Client: A tryptophan on one of the target's helices is touched by all three binding loops of my nanobody. The target is a DUF6455 domain-containing protein from Frigidibacter, possibly just one domain of it.

Target: MGLQGDVGTHLWLTRGMAARVGVSLDAVLHEGTLTRADFAGMVTRCRSCSQPADCLAFQTAGGPVCAEPPAYCANRALLAELQDLG

Starting nanobody: EVQLAESGGGLVEPGGSLRLSCAASGRIDDDSRMGWGRQAPGKQRELVATIFDNDDEIYVDSVKGRFTISRDNAKNTVYLQMNSLKPEDTAVYYCNALSLPSEVELDVSWGQGTQVTVSS

This is the structural model for those sequences.
């Protein structure tokens, strides 16, 4: 078992990444498209990330909503799927 | 509505130290994260360090082991202790605040910047 990052930090990073790619986590949770267990899984995957500085740099770059999450993001496939559904 | 005021920049010799301060005033969201970025001439602004409200710290690799971010929540102030300074650390250093005012909007606020010059 490897060390995981802080839950609070990675909850924020997960929320920030979703915002940068235009995914409303509240909307997809309310619709049932994403379950609460799925969301907890997103945060858990994020806590295993080795590139939180790159994640913050991506989030702080500003500008319009990004079309794709970065390749290093453990939630990239899920976020891309959620972008397509919305 | 948040205002960020940096101080502590200056001229220092290689190997020297500086401590930057950033005072935040106005309304600061509980969800805000504070940090530091820097911009060298002719380059893009880069992230340097970020501190979360749980005191978790994230650094870019180029400054790990040399720079330390900290904060005093009672004063709404964030610090960057810079040790073992190198000429490539020369840049304008900016304090920042990151907030999530909506589910699909991330705001970044930057201060006015403070110059750090590392030279003989």
């Amino acid at each position: 078992m490897g060390l995981q990052g802080d839950v609070g930090t990675h909850l924020w990073l997960t929320r920030g990444m979703a915002a940068r790619v235009g995914v409303s986590l509240d909307a997809v949770l309310h619709e049932g498209t994403l379950t609460r267990a799925d969301f907890a899984g997103m945060v858990t995957r994020c806590r295993s990330c080795s590139q939180p500085a790159d994640c913050l740099a991506f989030q702080t770059a500003g500008g319009p909503v990004c079309a794709e999450p970065p390749a290093y993001c453990a939630n990239r496939a899920l976020l891309a799927e959620l972008q397509d559904l919305g | 509505e948040v205002q960020l005021a940096e101080s502590g920049g200056g001229l220092v010799e290689p190997g020297g130290s500086l401590r930057l301060s950033c005072a935040a005033s106005g309304r600061i969201d509980d969800d805000s994260r504070m940090g530091w970025g820097r911009q060298a001439p002719g380059k893009q602004r880069e992230l340097v360090a970020t501190i979360f409200d749980n005191d978790d710290e994230i650094y870019v690799d180029s400054v790990k082991g040399r720079f330390t971010i900290s904060r005093d929540n009672a004063k709404n102030t964030v610090y960057l202790q810079m040790n073992s300074l190198k000429p490539e650390d020369t840049a304008v250093y900016y304090c920042n605040a990151l907030s999530l005012p909506s589910e699909v909007e991330l705001d970044v606020s930057w201060g006015q910047g403070t110059q750090v010059t590392v030279s003989s």

Consultant: That is the target's Trp12, numbering sequentially along each chain rather than by an antibody scheme. All structures and binding effects here are a model's predictions, presumably reasonable but not measured. Each variant is compared with the parent, the best design so far.

Client: What does S99Q do? Ser99, in CDR3, only grazes the target's Trp12.

Consultant: It is predicted to be harmless but no improvement, so the parent stays. Gln99 finds no lasting contact, and there was probably little to lose.

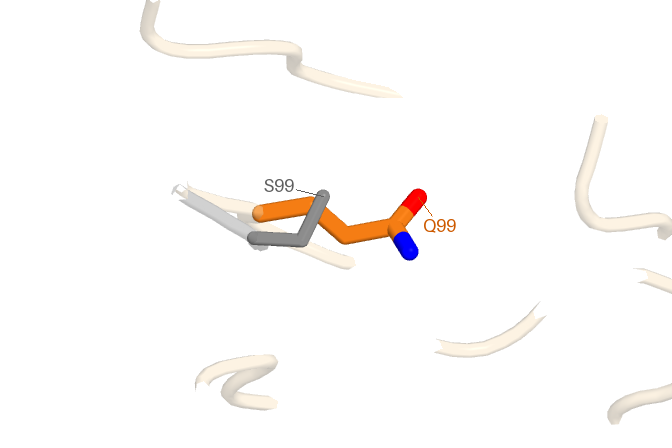
S99Q, with no target residue near enough to draw; close-ups show old side chains gray, new ones orange and target residues blue. The close-ups each come from a single predicted structure, whose polar contacts are dashed; some don't hold up in repeat predictions, and the text doesn't count them.

Client: And L100E with V108G? In CDR3, Leu100 lies against target Trp12, Arg15 and Gly16, and Val108 against target Thr60.

Consultant: The pair is computed to be strongly unfavorable. Neither new residue holds a contact, the nanobody shifts, and its Asp31 loses a salt bridge to target Arg15. Lost nonpolar packing is the likely cause, though either substitution could be responsible.

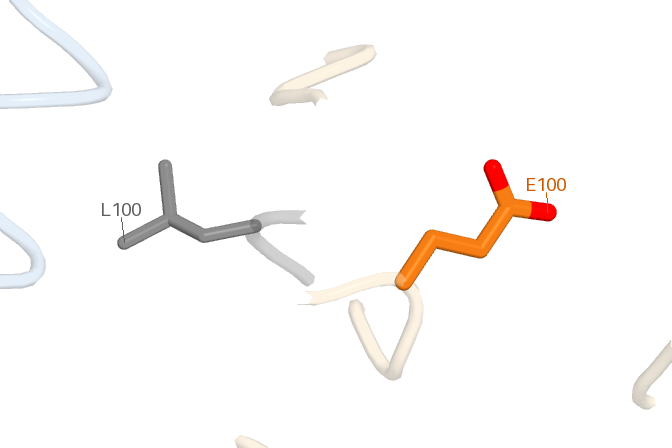
L100E, with the old binder overlaid on the new pose and no target residue close enough to show.

Client: How about L100F with V104T? Val104, also in CDR3, rests on target Ser24.

Consultant: This variant is predicted to be helpful and becomes the parent. Both positions keep their partners. An aromatic ring may cover the Trp12 patch better, and threonine may suit the polar Ser24, but their contributions can't be separated.

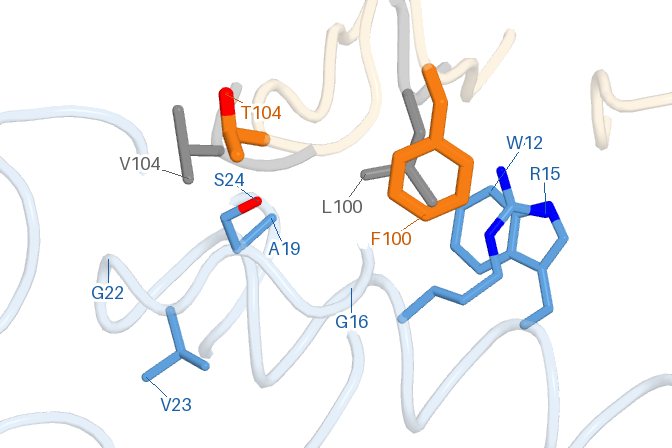
L100F and V104T among target residues including Trp12, Arg15, Gly16 and Ser24.

Client: What about E103Y? Glu103 in CDR3 hydrogen-bonds to the backbone of target Asp26, despite their like charges.

Consultant: That is computed to be unfavorable. Tyr103 still touches Asp26 but loses the hydrogen bond, which apparently matters more than relieving the repulsion.

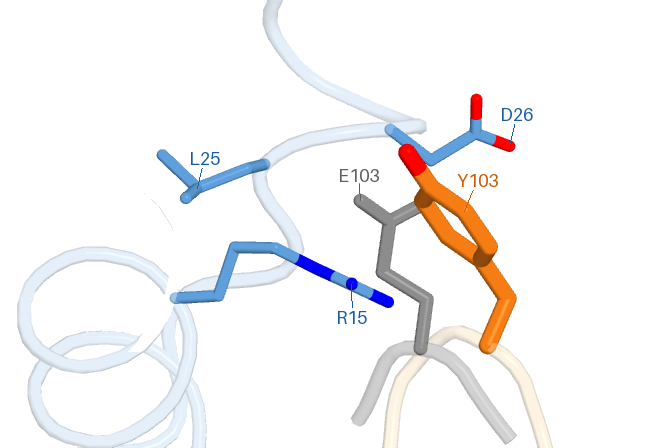
E103Y beside target Arg15, Leu25 and Asp26.

Client: Suppose that same glutamate changes by E103D, together with S99Q at the serine skimming target Trp12?

Consultant: The combination is computed to be favorable and is the new parent. Asp103 hydrogen-bonds to target Ser24 and the backbones of Leu25 and Asp26, while Gln99 has no stable partner. Since S99Q was neutral on an earlier parent, the shorter acid probably supplies the gain, fitting where this target helix begins.

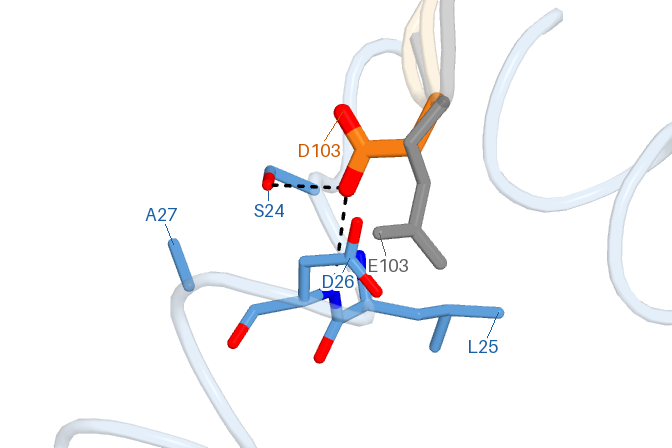
E103D with target Ser24, Leu25, Asp26 and Ala27.

Client: What happens with D56N? Asp56 in CDR2 touches target Asp6 and Thr9, hydrogen-bonding to the threonine.

Consultant: It is predicted to be very harmful. Asn56 keeps the hydrogen bond and removes a like-charge pairing, but no longer packs against either residue. Those changes hardly explain so large a penalty.

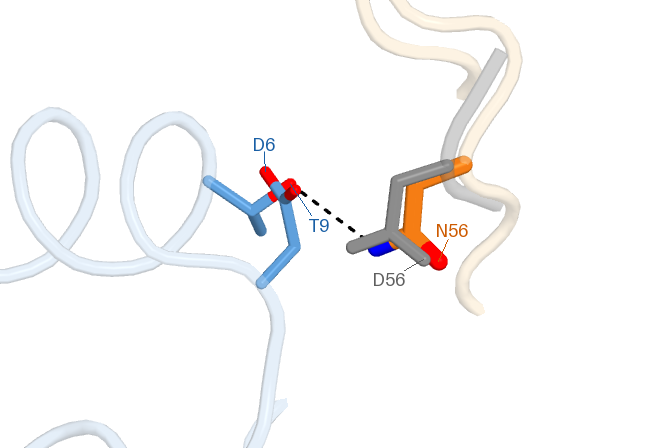
D56N near target Asp6 and Thr9.

Client: And D56N with R33P? Arg33, in CDR1, leans on target Trp12.

Consultant: Together they are computed to be unfavorable. Pro33 still meets Trp12, and Asn56 touches target Asp6 and bonds to Thr9. However, the nanobody's Asp31 loses its salt bridge and its Leu106 leaves Trp12, which may contribute.

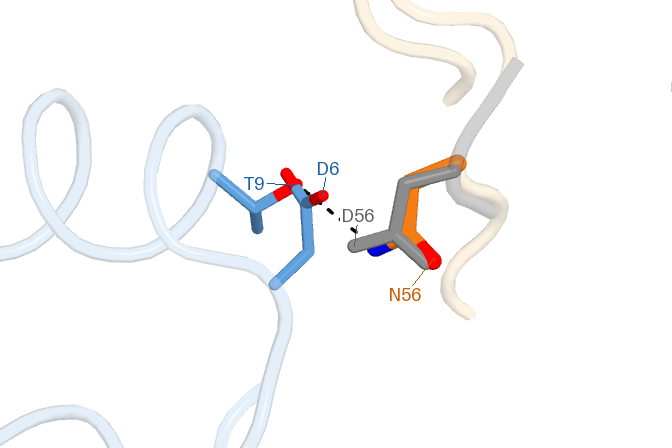
D56N, from the variant with R33P, beside target Asp6 and Thr9.

Client: What if D56N accompanies V108P, replacing the valine on target Thr60?

Consultant: That pairing is predicted to be severely harmful. Pro108 contacts target Gly62 instead, and Asn56 retains only its Thr9 bond. D56N alone costs heavily on this parent, so the proline's share is unclear.

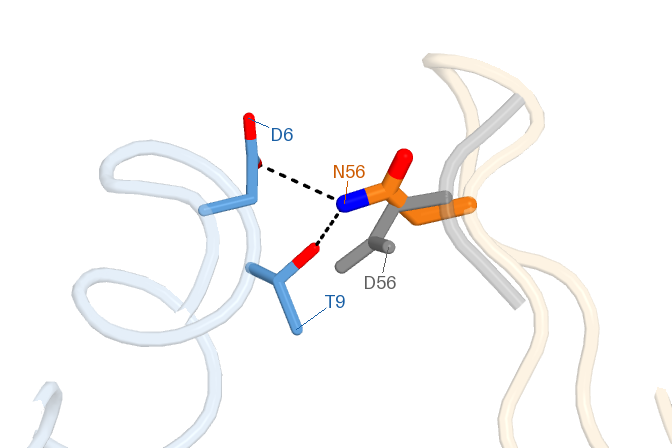
D56N, from the variant with V108P, with target Asp6 and Thr9.

Client: And D56N with P101L? Pro101 in CDR3 has no consistent target contact.

Consultant: This is computed to be unfavorable. Leu101 finds no partner either, Asn56 keeps its Thr9 bond, and the nanobody's Leu98 leaves target Thr60. The penalty is smaller than for D56N alone, for no evident reason. The parent keeps Asp56.

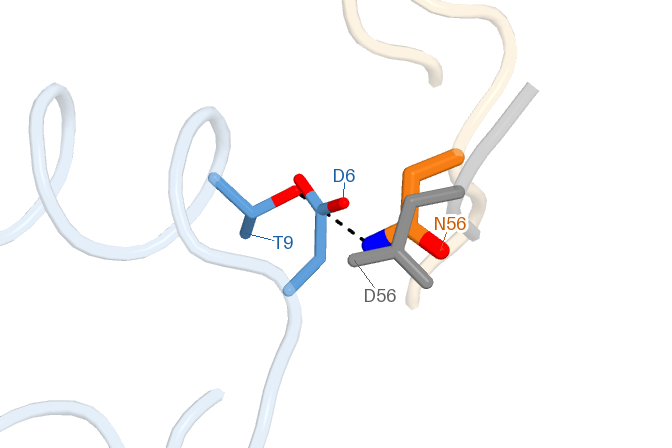
D56N, from the variant with P101L, facing target Asp6 and Thr9.

Client: What does N54G do? Asn54 in CDR2 touches target Asp6 and hydrogen-bonds to it.

Consultant: It is predicted to be helpful and is carried forward. Gly54 has no steady contact, so the interface doesn't explain the gain. Perhaps glycine's backbone freedom relaxes the CDR2 turn.

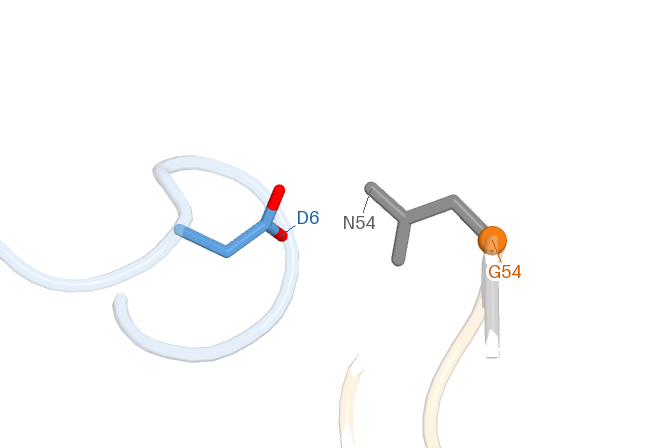
N54G next to target Asp6.

Client: How does D56N fare on this parent, where Asp56 touches target Asp6 and bonds to Thr9?

Consultant: Here it is computed to be about neutral, and the parent stands. Asn56 hydrogen-bonds to Asp6 instead. With Asn54 gone, it may take over that partner, so this substitution's cost seems to depend on its neighbor.

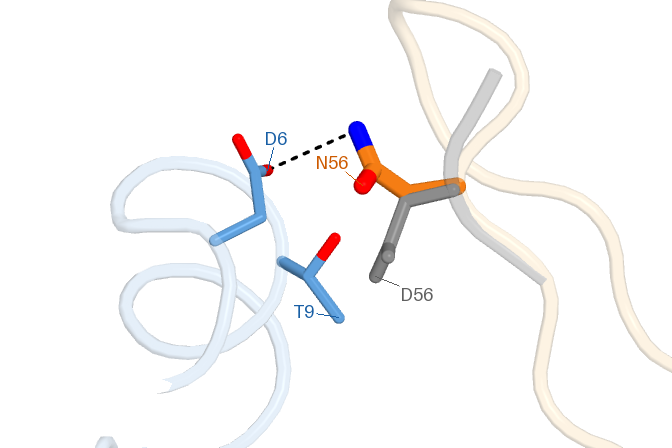
D56N on the Gly54 parent, with target Asp6 and Thr9.

Client: What about R33P with V108P, at the residues touching target Trp12 and Thr60?

Consultant: The two are predicted to be strongly harmful. Pro33 stays on Trp12, but Pro108 scarcely reaches Thr60, and the nanobody's Asp31 loses its backbone hydrogen bond to Trp12. Both loops may be distorted.

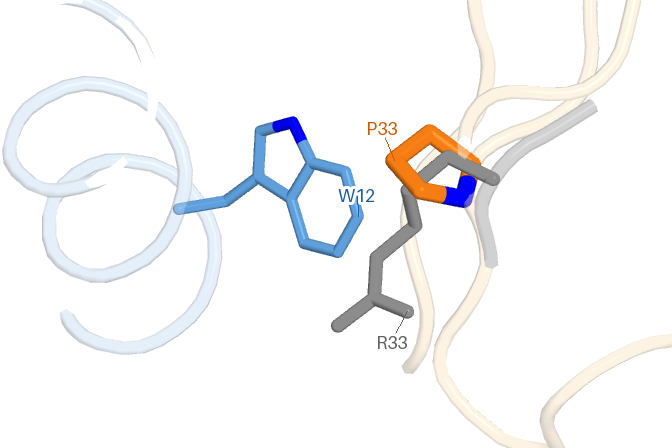
R33P, from the variant with V108P, against target Trp12.

Client: And R33P alone, changing only that Trp12 contact?

Consultant: It is computed to be unfavorable. The contact survives, yet nearby Asp31 loses both its backbone bond and its salt bridge. Proline restricts the backbone and lacks an amide hydrogen, so it probably reshapes CDR1.

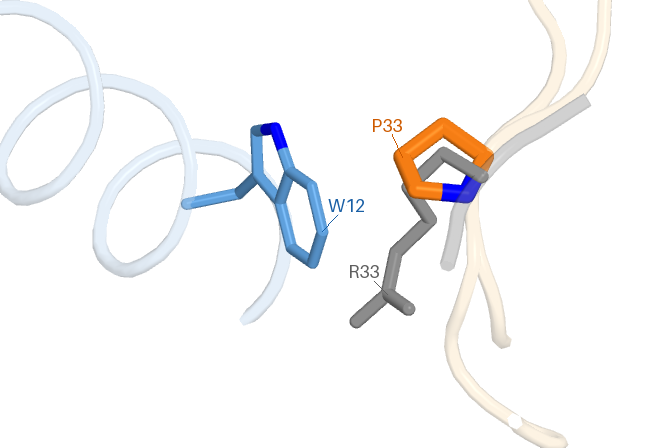
R33P beside target Trp12.

Client: What about F52G? Phe52 in CDR2 sits against target Thr9, Trp12 and Leu56.

Consultant: That is predicted to be highly harmful. Gly52 holds none of those contacts. Removing the ring likely leaves a cavity where it bridged two target helices.

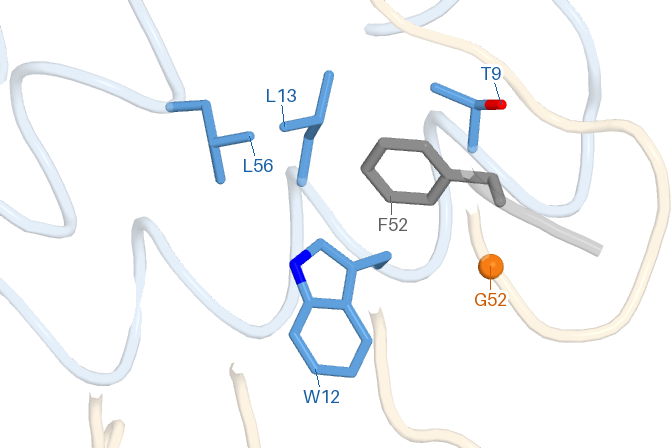
F52G with target Thr9, Trp12, Leu13 and Leu56.

Client: And R33P with E57P? Unlike Arg33, Glu57 in CDR2 has no regular target partner.

Consultant: This variant is computed to be very unfavorable. Pro33 touches Trp12 and Pro57 remains unengaged, while the nanobody's Asp31 loses its salt bridge and its Asp56 leaves target Asp6. It does worse than R33P alone, suggesting the second proline disturbs CDR2.

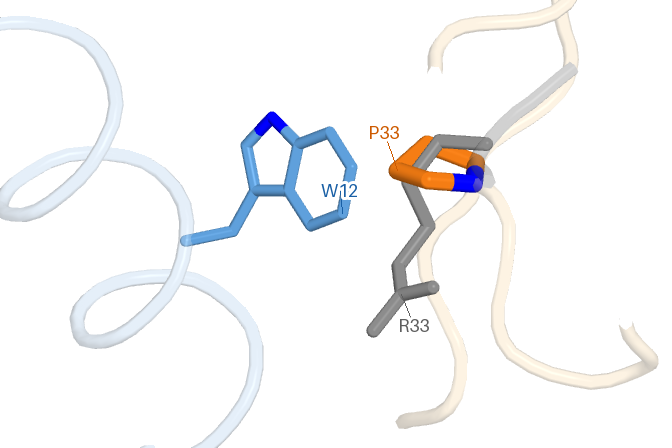
R33P, from the variant with E57P, near target Trp12.

Client: What about R33P with E105H? Glu105 in CDR3 just brushes target Ala19.

Consultant: The pair is predicted to be harmful. His105 is equally peripheral, Pro33 stays on Trp12, and Asp31 loses both interactions. This resembles R33P alone, so the histidine seems to matter little.

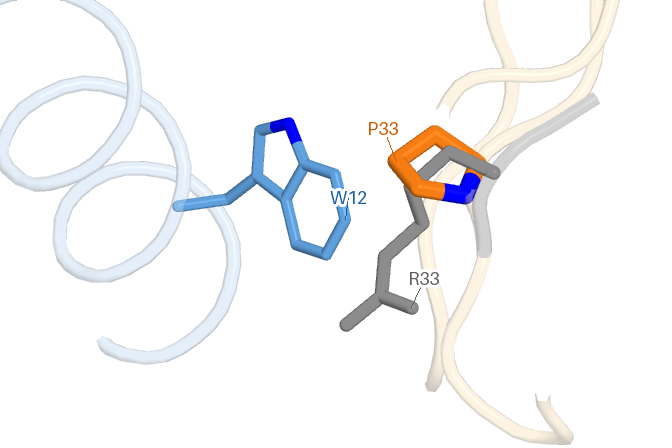
R33P, from the variant with E105H, alongside target Trp12.

Client: And I58R? Ile58 in CDR2 nestles among target Leu13, Pro52, Ala53 and Leu56.

Consultant: It is computed to be strongly unfavorable. Arg58 keeps only Pro52, presumably because a long, charged side chain fits this nonpolar patch poorly.

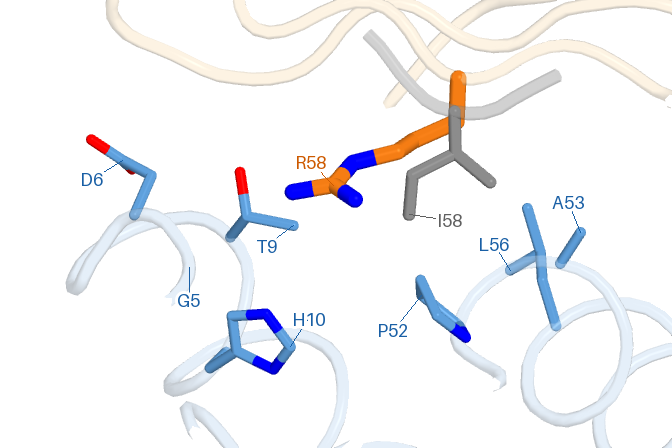
I58R among target residues including Thr9, Pro52, Ala53 and Leu56.

Client: Which design comes out best overall?

Consultant: The one carrying N54G, S99Q, L100F, E103D and V104T. It is predicted to bind far better than the start, with a confidently modelled interface.

Final nanobody: EVQLAESGGGLVEPGGSLRLSCAASGRIDDDSRMGWGRQAPGKQRELVATIFDGDDEIYVDSVKGRFTISRDNAKNTVYLQMNSLKPEDTAVYYCNALQFPSDTELDVSWGQGTQVTVSS

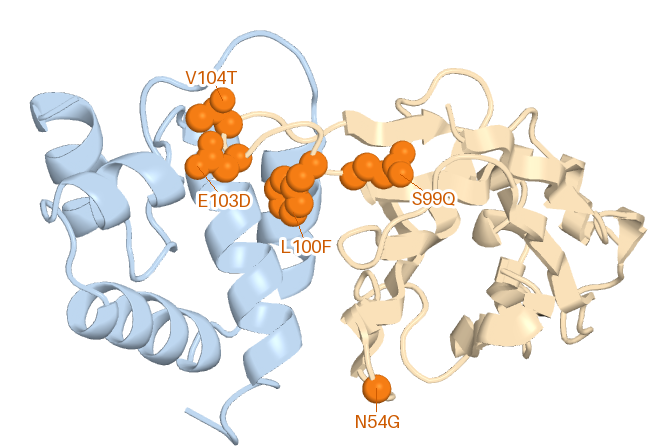
The final complex, target pale blue and binder pale orange, with side chains changed from the start as orange spheres.

Client: So what does this target want from a binder?

Consultant: The predictions favor nonpolar cover around its Trp12 and Leu56: an aromatic ring at nanobody position 52, a branched hydrophobic residue at 58 and, with less direct evidence, Phe100 and Val108. They favor Arg33, with Asp31 positioned to reach target Trp12 and Arg15, and a short hydrogen-bond acceptor at 103 for target Ser24 through Asp26. Glycine suits nanobody position 54, and with it, 56 accepts aspartate or asparagine.

They argue against proline at 33, tyrosine at 103, and hollowing out or charging the nonpolar contacts. Nor is a nearby like charge reason enough to replace a residue, since the best design keeps acids beside both target Asp6 and Asp26.